Designing a minibinder for a Cytobacillus N-acetyltransferase

The target is an N-acetyltransferase from Cytobacillus: MLRQQKPQLESLNESDIERLIQLSTSVGWDYDYDEIKTILSSGKVFGHKTENGEVVSSAAIIPYDTNIASIGLVIVKRNYRGMGLAKEVMQKCIHFANKSMPIILIATDEG

The starting minibinder is: NEMVPVWVFDKGKPYQIEIPEDLLEETVESLLEKDPGEPVEFRHEGRTYAAVLDKDGLFIFRLN

Here is the predicted structure of the unmutated complex.
């Protein structure tokens, strides 16, 4: 019945690395500091923050080449699902890529 | 609705299609309810695709 206070959509940076690690752990992923730092330095990361500064969602748009980008680091904390957060971060990534380059989804294994 | 270009793989052969932005977003929401690497199927223009989300990113494969 009670509505959760909606977290705020932000562009994330290196000061958020530890919070992103915590988010990835909360959904069972094993990102480490260097992996997230590389993503942040290679592309744009968007996410939602609570009033207390906790990061509860993320998505990254990562340039692969001059005119190709991929989407990764797509995470929403379980307790924050169903609030439209995934849609919001995906829209940011898609709209960022549309200004700069077409989106590419890269297969790294079985095809 | 807006269309977004995405790369799709069919037996290792990449090609580009355009799908509705809403369809991509709904597919990602479905993927987030699953374990990493578990696929979600969607249909577009008479074909069936599988999307996968894991640590390496978001990928789309054509099934038929």
């Amino acid at each position: 019945m009670l509505r959760q206070q909606k977290p705020q959509l932000e562009s994330l940076n290196e000061s958020d690395i530890e919070r992103l690690i915590q988010l990835s752990t909360s959904v069972g992923w094993d990102y480490d500091y260097d992996e997230i730092k590389t993503i942040l330095s290679s592309g744009k990361v968007f996410g939602h923050k609570t009033e207390n500064g906790e990061v509860v969602s993320s998505a990254a748009i990562i340039p692969y080449d001059t005119n190709i980008a991929s989407i990764g680091l797509v995470i929403v904390k379980r307790n924050y699902r169903g609030m439209g957060l995934a849609k919001e971060v995906m829209q940011k990534c898609i709209h960022f890529a549309n200004k700069s380059m077409p989106i590419i989804l890269i297969a790294t294994d079985e095809g | 609705n807006e269309m977004v270009p995405v790369w799709v793989f069919d037996k290792g052969k990449p090609y580009q299609i355009e799908i509705p932005e809403d369809l991509l977003e709904e597919t990602v929401e479905s993927l987030l309810e699953k374990d990493p690497g578990e696929p979600v199927e969607f249909r577009h223009e008479g074909r069936t695709y599988a999307a996968v989300l894991d640590k390496d990113g978001l990928f789309i494969f054509r099934l038929n």

All structures and binding effects here are computed predictions that experiments would have to confirm.

Problem: Are the binder mutations E2Y, L53V and D54Y together beneficial, detrimental or neutral?

Solution: Detrimental, by prediction, so the starting design remains the current lead. Binder L53, on strand 4, rests against target V74, while loop residues E2 and D54 only graze target H95 and W29, respectively. A shorter valine may lose that hydrophobic contact, but the variant cannot be placed reliably on the target, and any of the three mutations could be responsible.

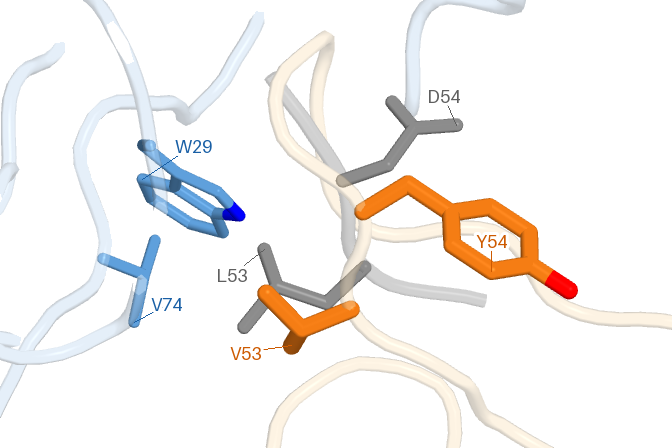
L53V and D54Y near target W29 and V74, with old side chains in gray, new ones in orange and target residues in blue. Each close-up shows one of several predicted models, with close polar atoms joined by dashes; some don't hold up in repeat predictions, and the text doesn't count them.

Problem: The claim is that K11N with L32F makes a better binder than the current lead. Agree or disagree?

Solution: Disagree; it is predicted to bind far worse. Binder L32, on helix 1, nestles against target V74 and V76 and makes a backbone hydrogen bond to R81. The binder's K11, in a loop, has no lasting contact. The variant has no dependable binding geometry, perhaps because phenylalanine is too bulky beside the valines, though this round does not isolate it.

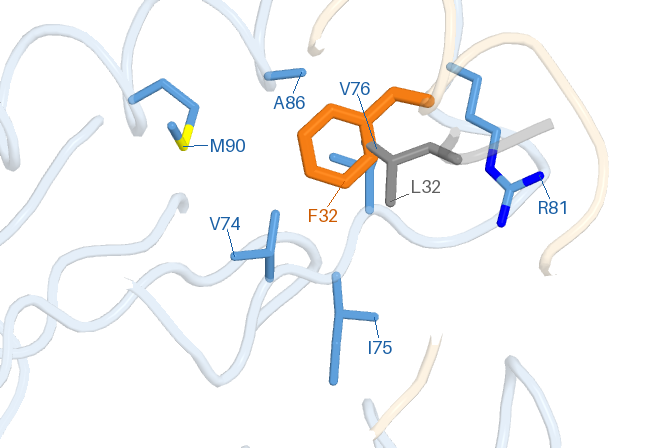
L32F among target V74, I75, V76, R81, A86 and M90.

Problem: Should W7I and I60V be carried forward?

Solution: Yes; they greatly boost predicted binding, and this variant becomes the current lead. On binder strand 1, W7 lies against target I104; isoleucine keeps that contact, reaches P102 and adds a backbone hydrogen bond with I103. On strand 5, V60 still touches target L105 and now bonds to its backbone too. Binder K55 gains target W29, while binder L32 loses target V74. The smaller, beta-branched side chains may let the backbones come close enough to pair, but the credit belongs to the two mutations jointly.

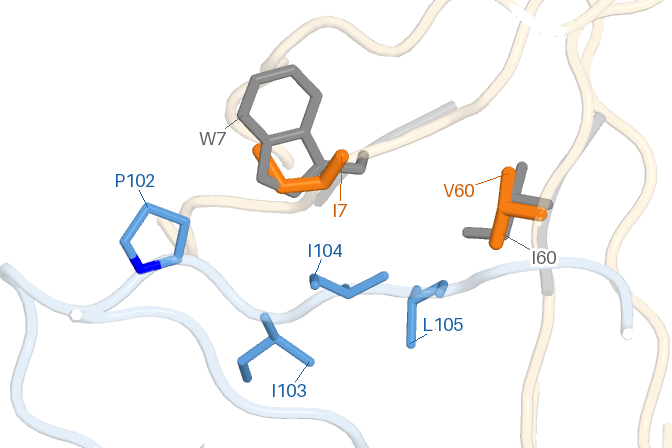
W7I and I60V beside target P102, I103, I104 and L105.

Problem: Which label fits F59R: beneficial, detrimental or neutral?

Solution: Beneficial in the prediction, so it joins the current lead. On binder strand 5, phenylalanine touches target L105, I106 and A107, and arginine keeps the latter two. Binder P36 and L53 also pick up target W29. Arginine's long hydrocarbon stem may supply enough packing while its charged tip faces water, although the gain could also come from the shift around W29.

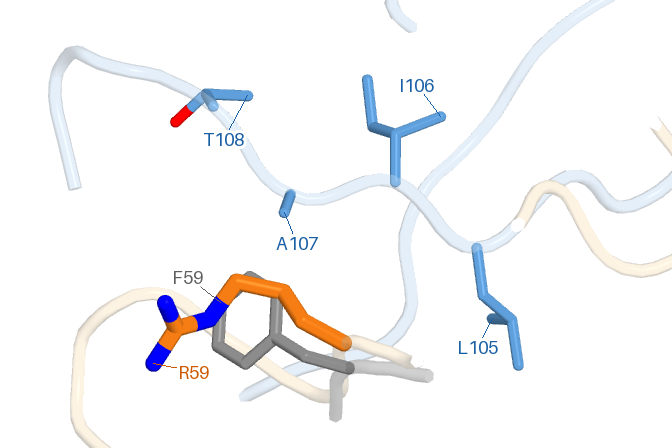
F59R alongside target L105, I106, A107 and T108.

Problem: Suppose F9I with R62K is said to improve on the current lead. Agree or disagree?

Solution: Disagree; predicted binding is about equal, and the lead stands. F9, on binder strand 1, contacts target I106 and A107, whereas I9 only brushes D109. Binder position 62, on strand 5, has no stable contact with either side chain. The aromatic ring's packing therefore seems dispensable.

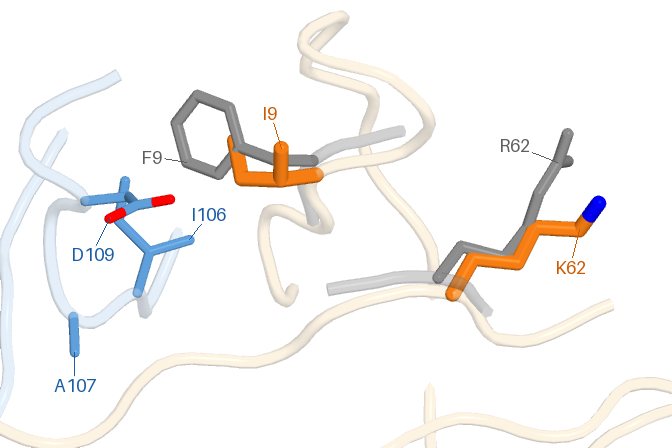
F9I and R62K with target I106, A107 and D109.

Problem: Should E2N, F9I and E25F go into the design?

Solution: Optional; computed binding is about the same, and they are left out. On binder helix 1, E25 touches target K87 and Q91 and hydrogen-bonds to Q91. Phenylalanine gives up that bond but extends the packing to target M90 and I94. Binder I9 keeps target A107 and loses I106, while loop position 2 stays uninvolved. The gains and losses may cancel, or each may matter little.

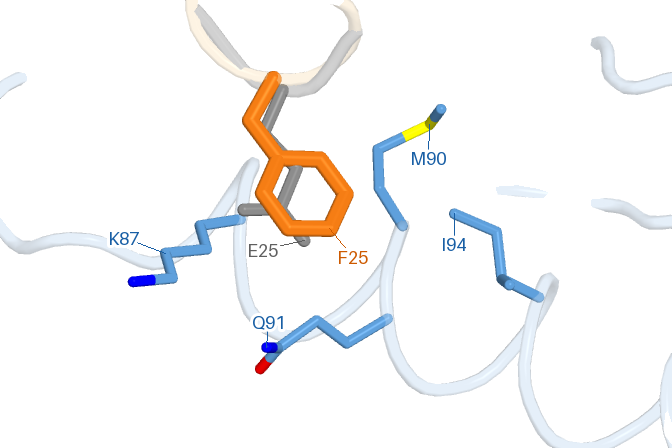
E25F facing target K87, M90, Q91 and I94.

Problem: Is the combination of I7L, Q16A and L58N beneficial, detrimental or neutral?

Solution: Strongly detrimental, according to the prediction. In the current lead, binder I7 touches target I104 and pairs with the backbone of L105. Binder L58, on strand 5, leans on target L105 and pairs with the backbone of I71, while Q16, on binder strand 2, has no regular partner. No trustworthy complex emerges for the variant. Losing beta branching at 7 or adding polarity at 58 could disturb the pairing, but their effects cannot be separated.

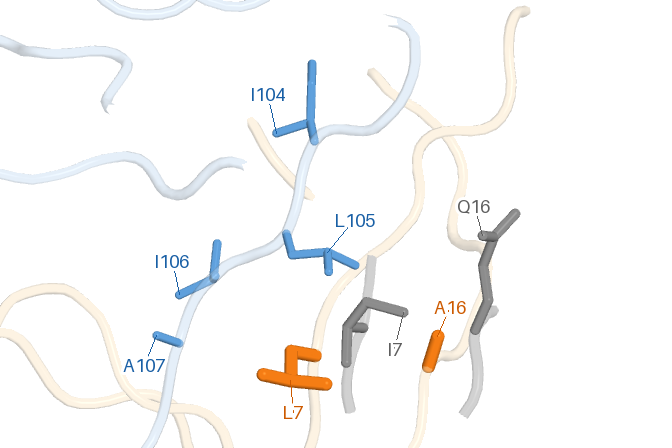
I7L and Q16A with target I104, L105, I106 and A107.

Problem: The claim is that F9I alone beats the current lead. Agree or disagree?

Solution: Disagree; the two are modelled as about equal, so F9 stays. Isoleucine touches target I106 and A107 as phenylalanine does, although binder R59 loses its contact with A107. A smaller hydrophobic side chain appears sufficient here.

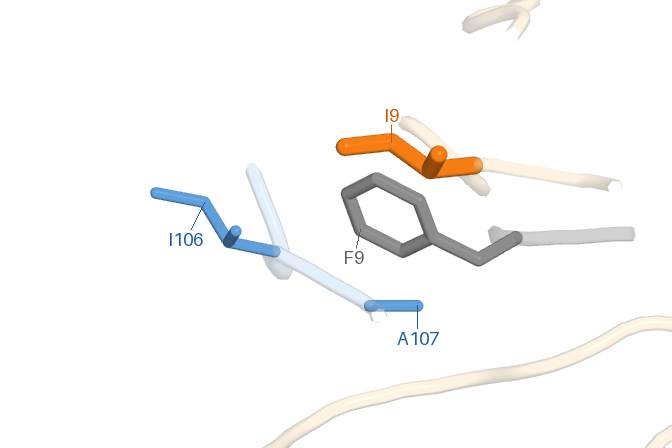
F9I next to target I106 and A107.

Problem: Should F9I be adopted together with P14E?

Solution: Optional; predicted binding seems unaffected, and the current lead is kept. Binder I9 again preserves the contacts with target I106 and A107. Neither proline nor glutamate at position 14, on binder strand 2, engages the target consistently, which may be why the new charge is tolerated.

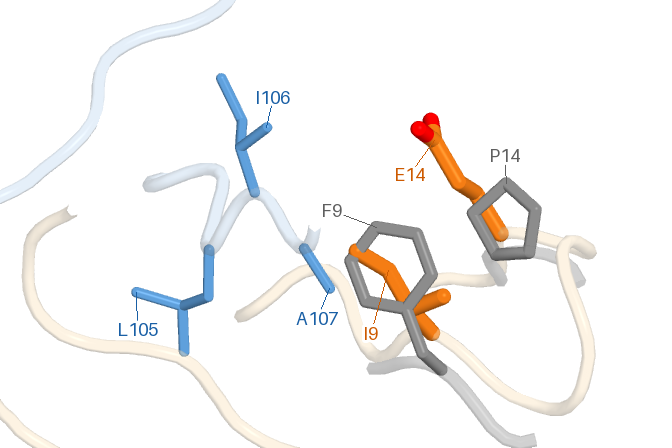
F9I and P14E with target L105, I106 and A107.

Problem: Taken together, are L32K, D54Y and R59Q beneficial, detrimental or neutral?

Solution: Detrimental, with a large predicted loss. In the current lead, binder L32 meets target V74 and V76, binder R59 meets target I106 and A107, and binder D54 skims target W29 and Y31. The variant's placement is too uncertain to describe new contacts. A charged lysine against two valines is a plausible cause, though the other mutations may contribute.

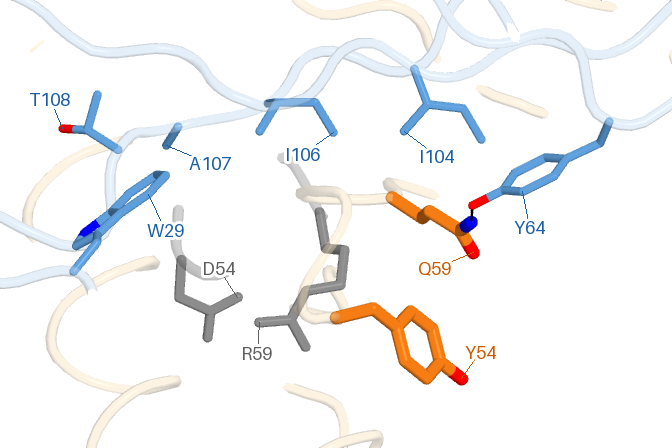
R59Q and D54Y with target W29, Y64, I104, I106, A107 and T108.

Problem: The claim for this round is that L24Y with L32D outperforms the current lead. Agree or disagree?

Solution: Disagree; it is expected to bind much worse. Both leucines lie on binder helix 1, with L24 against target M90 and L32 against target V74 and V76. A bulky tyrosine and a charged aspartate probably suit this hydrophobic surface poorly, but there is no reliable bound structure to check. Every variant replacing L32 has fared far worse, always with other mutations present.

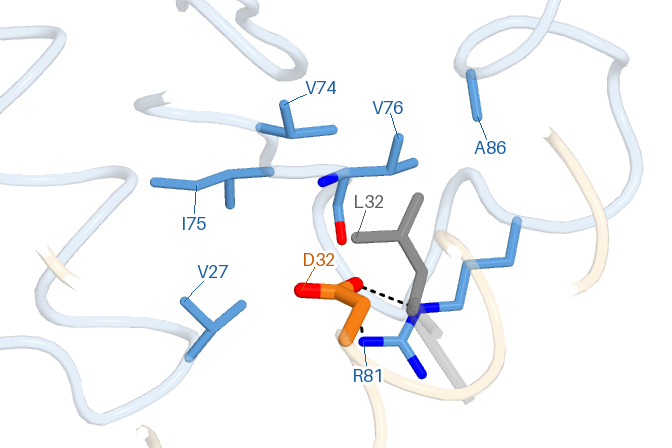
L32D among target V27, V74, I75, V76, R81 and A86.

Problem: Should the design take on V4T, K55A and F61V?

Solution: No; they undermine predicted binding. Binder loop residue K55 forms salt bridges with target D30 and E35 and lies against Y31. Alanine keeps the backbone hydrogen bond to Y31 and touches W29, but cannot pair with the acids. On binder strand 1, V4T reduces packing with target I94 to a light touch, and on strand 5, F61V loses target A107. Contacts also shift elsewhere, so several changes may share the blame.

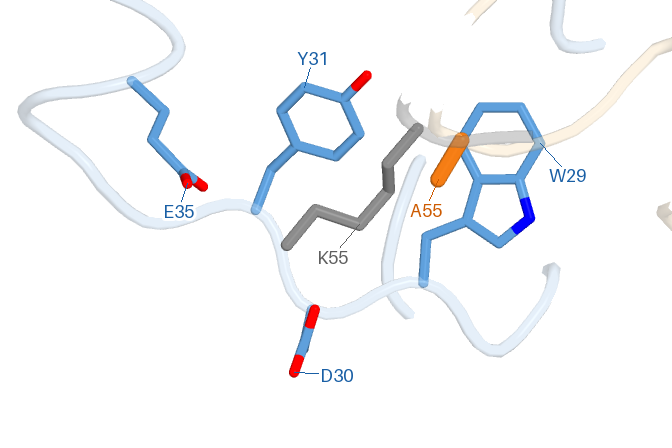
K55A beside target W29, D30, Y31 and E35.

Problem: Is K55W beneficial, detrimental or neutral?

Solution: Detrimental to computed binding. Tryptophan retains both the packing and the backbone hydrogen bond with target Y31, but the salt bridges to D30 and E35 disappear. Binder L53 and F61 also lose target W29 and A107, respectively. This single mutation suggests that aromatic bulk cannot replace the positive charge.

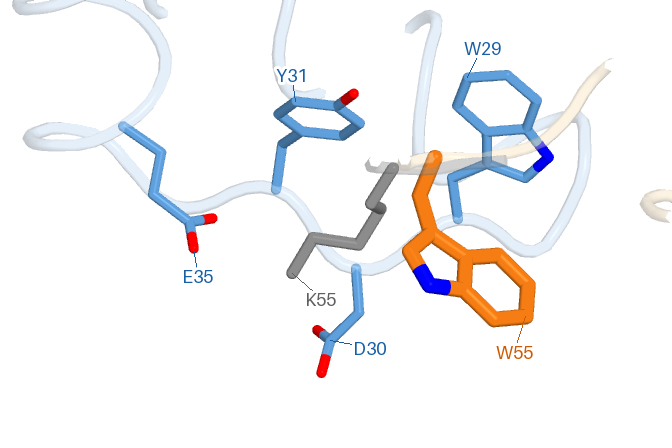
K55W beside target W29, D30, Y31 and E35.

Problem: The claim is that K55V gives a better binder than the current lead. Agree or disagree?

Solution: Disagree; it is predicted to bind worse, and K55 stays. Valine touches target W29 and Y31 and keeps the backbone bond to Y31, while binder E21 gains a hydrogen bond to target H95. As with alanine and tryptophan, however, the salt bridges are gone, making lost charge the likeliest common explanation.

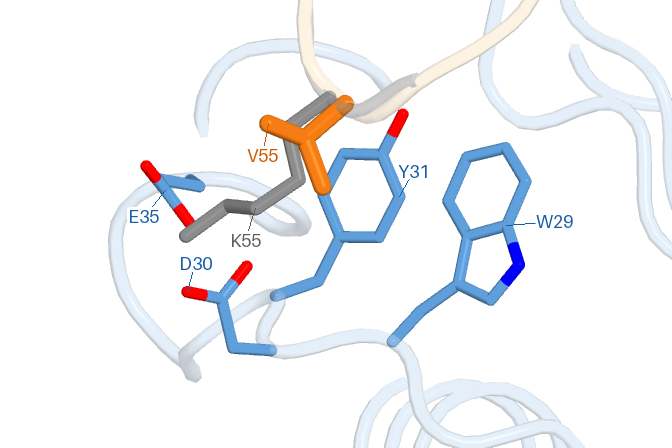
K55V beside target W29, D30, Y31 and E35.

Problem: Should D56T be carried forward?

Solution: Optional; modelled binding hardly changes, and it is not kept. Binder loop residue D56 has no persistent target contact, and threonine only grazes target D109, apparently too lightly to matter.

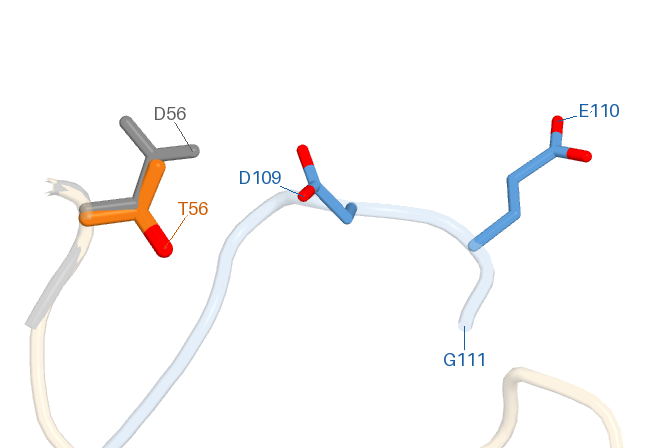
D56T near target D109, E110 and G111.

Problem: Are F9I, E41P and D56K together beneficial, detrimental or neutral?

Solution: Beneficial, by prediction, and all three enter the current lead. Binder I9 loses the contacts F9 makes with target I106 and A107, and neither position 41, on strand 3, nor loop position 56 holds a contact before or after. Binder E21 gains a hydrogen bond to target H95, but that also appears in variants that do not improve. The contacts do not explain this result. Lysine might favor nearby acidic target residues, or proline might stiffen the binder, but both ideas are conjecture.

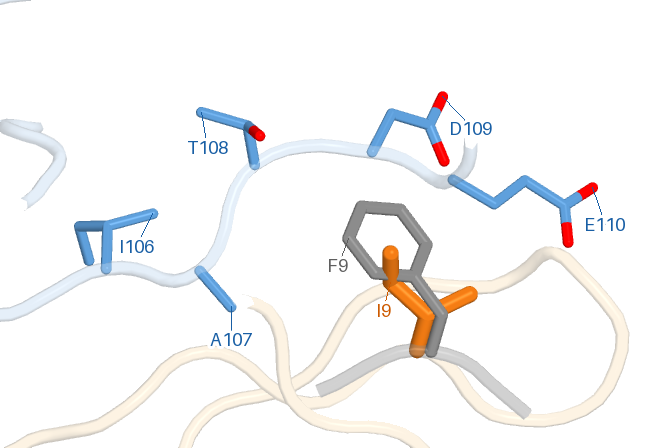
F9I with target I106, A107, T108, D109 and E110.

The best design overall carries W7I, F9I, E41P, D56K, F59R and I60V. It has a confidently modelled interface and is predicted to bind far better than the start.

Its sequence is: NEMVPVIVIDKGKPYQIEIPEDLLEETVESLLEKDPGEPVPFRHEGRTYAAVLDKKGLRVFRLN

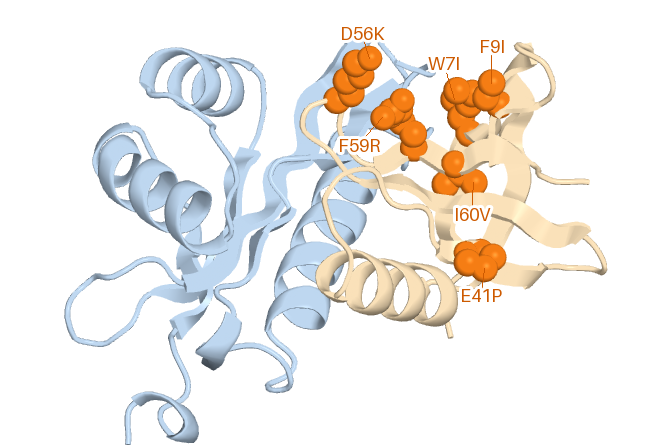
The final complex, with the target in pale blue, the binder in pale orange and side chains that differ from the start as orange spheres.

So what does this target want? The predictions favor compact, beta-branched residues at binder positions 7 and 60, the pair behind the largest gain. Their exact contacts shift between models: in the final one, binder I7 touches target I68 and I106, and V60 is not among the steady contacts. Elsewhere on the strands, binder V6 meets target L105, binder L58 pairs with the backbone of target I71, and arginine is preferred to phenylalanine at 59, beside target A107.

On binder helix 1, the predictions favor aliphatic side chains, with L24 and V28 against target M90 and L32 against target V74 and V76. Binder E21 and E25 add hydrogen bonds to target H95 and Q91. The best-isolated preference is for lysine at binder position 55, opposite target D30 and E35, whereas position 9 accepts either phenylalanine or isoleucine.

The predictions argue against removing the charge at binder position 55. With less certainty, because these mutations come in combinations, they also disfavor charged or aromatic residues at 32, tyrosine at 24 or 54, leucine at 7, asparagine at 58, and weakening the hydrophobic contacts at 4, 53 and 61.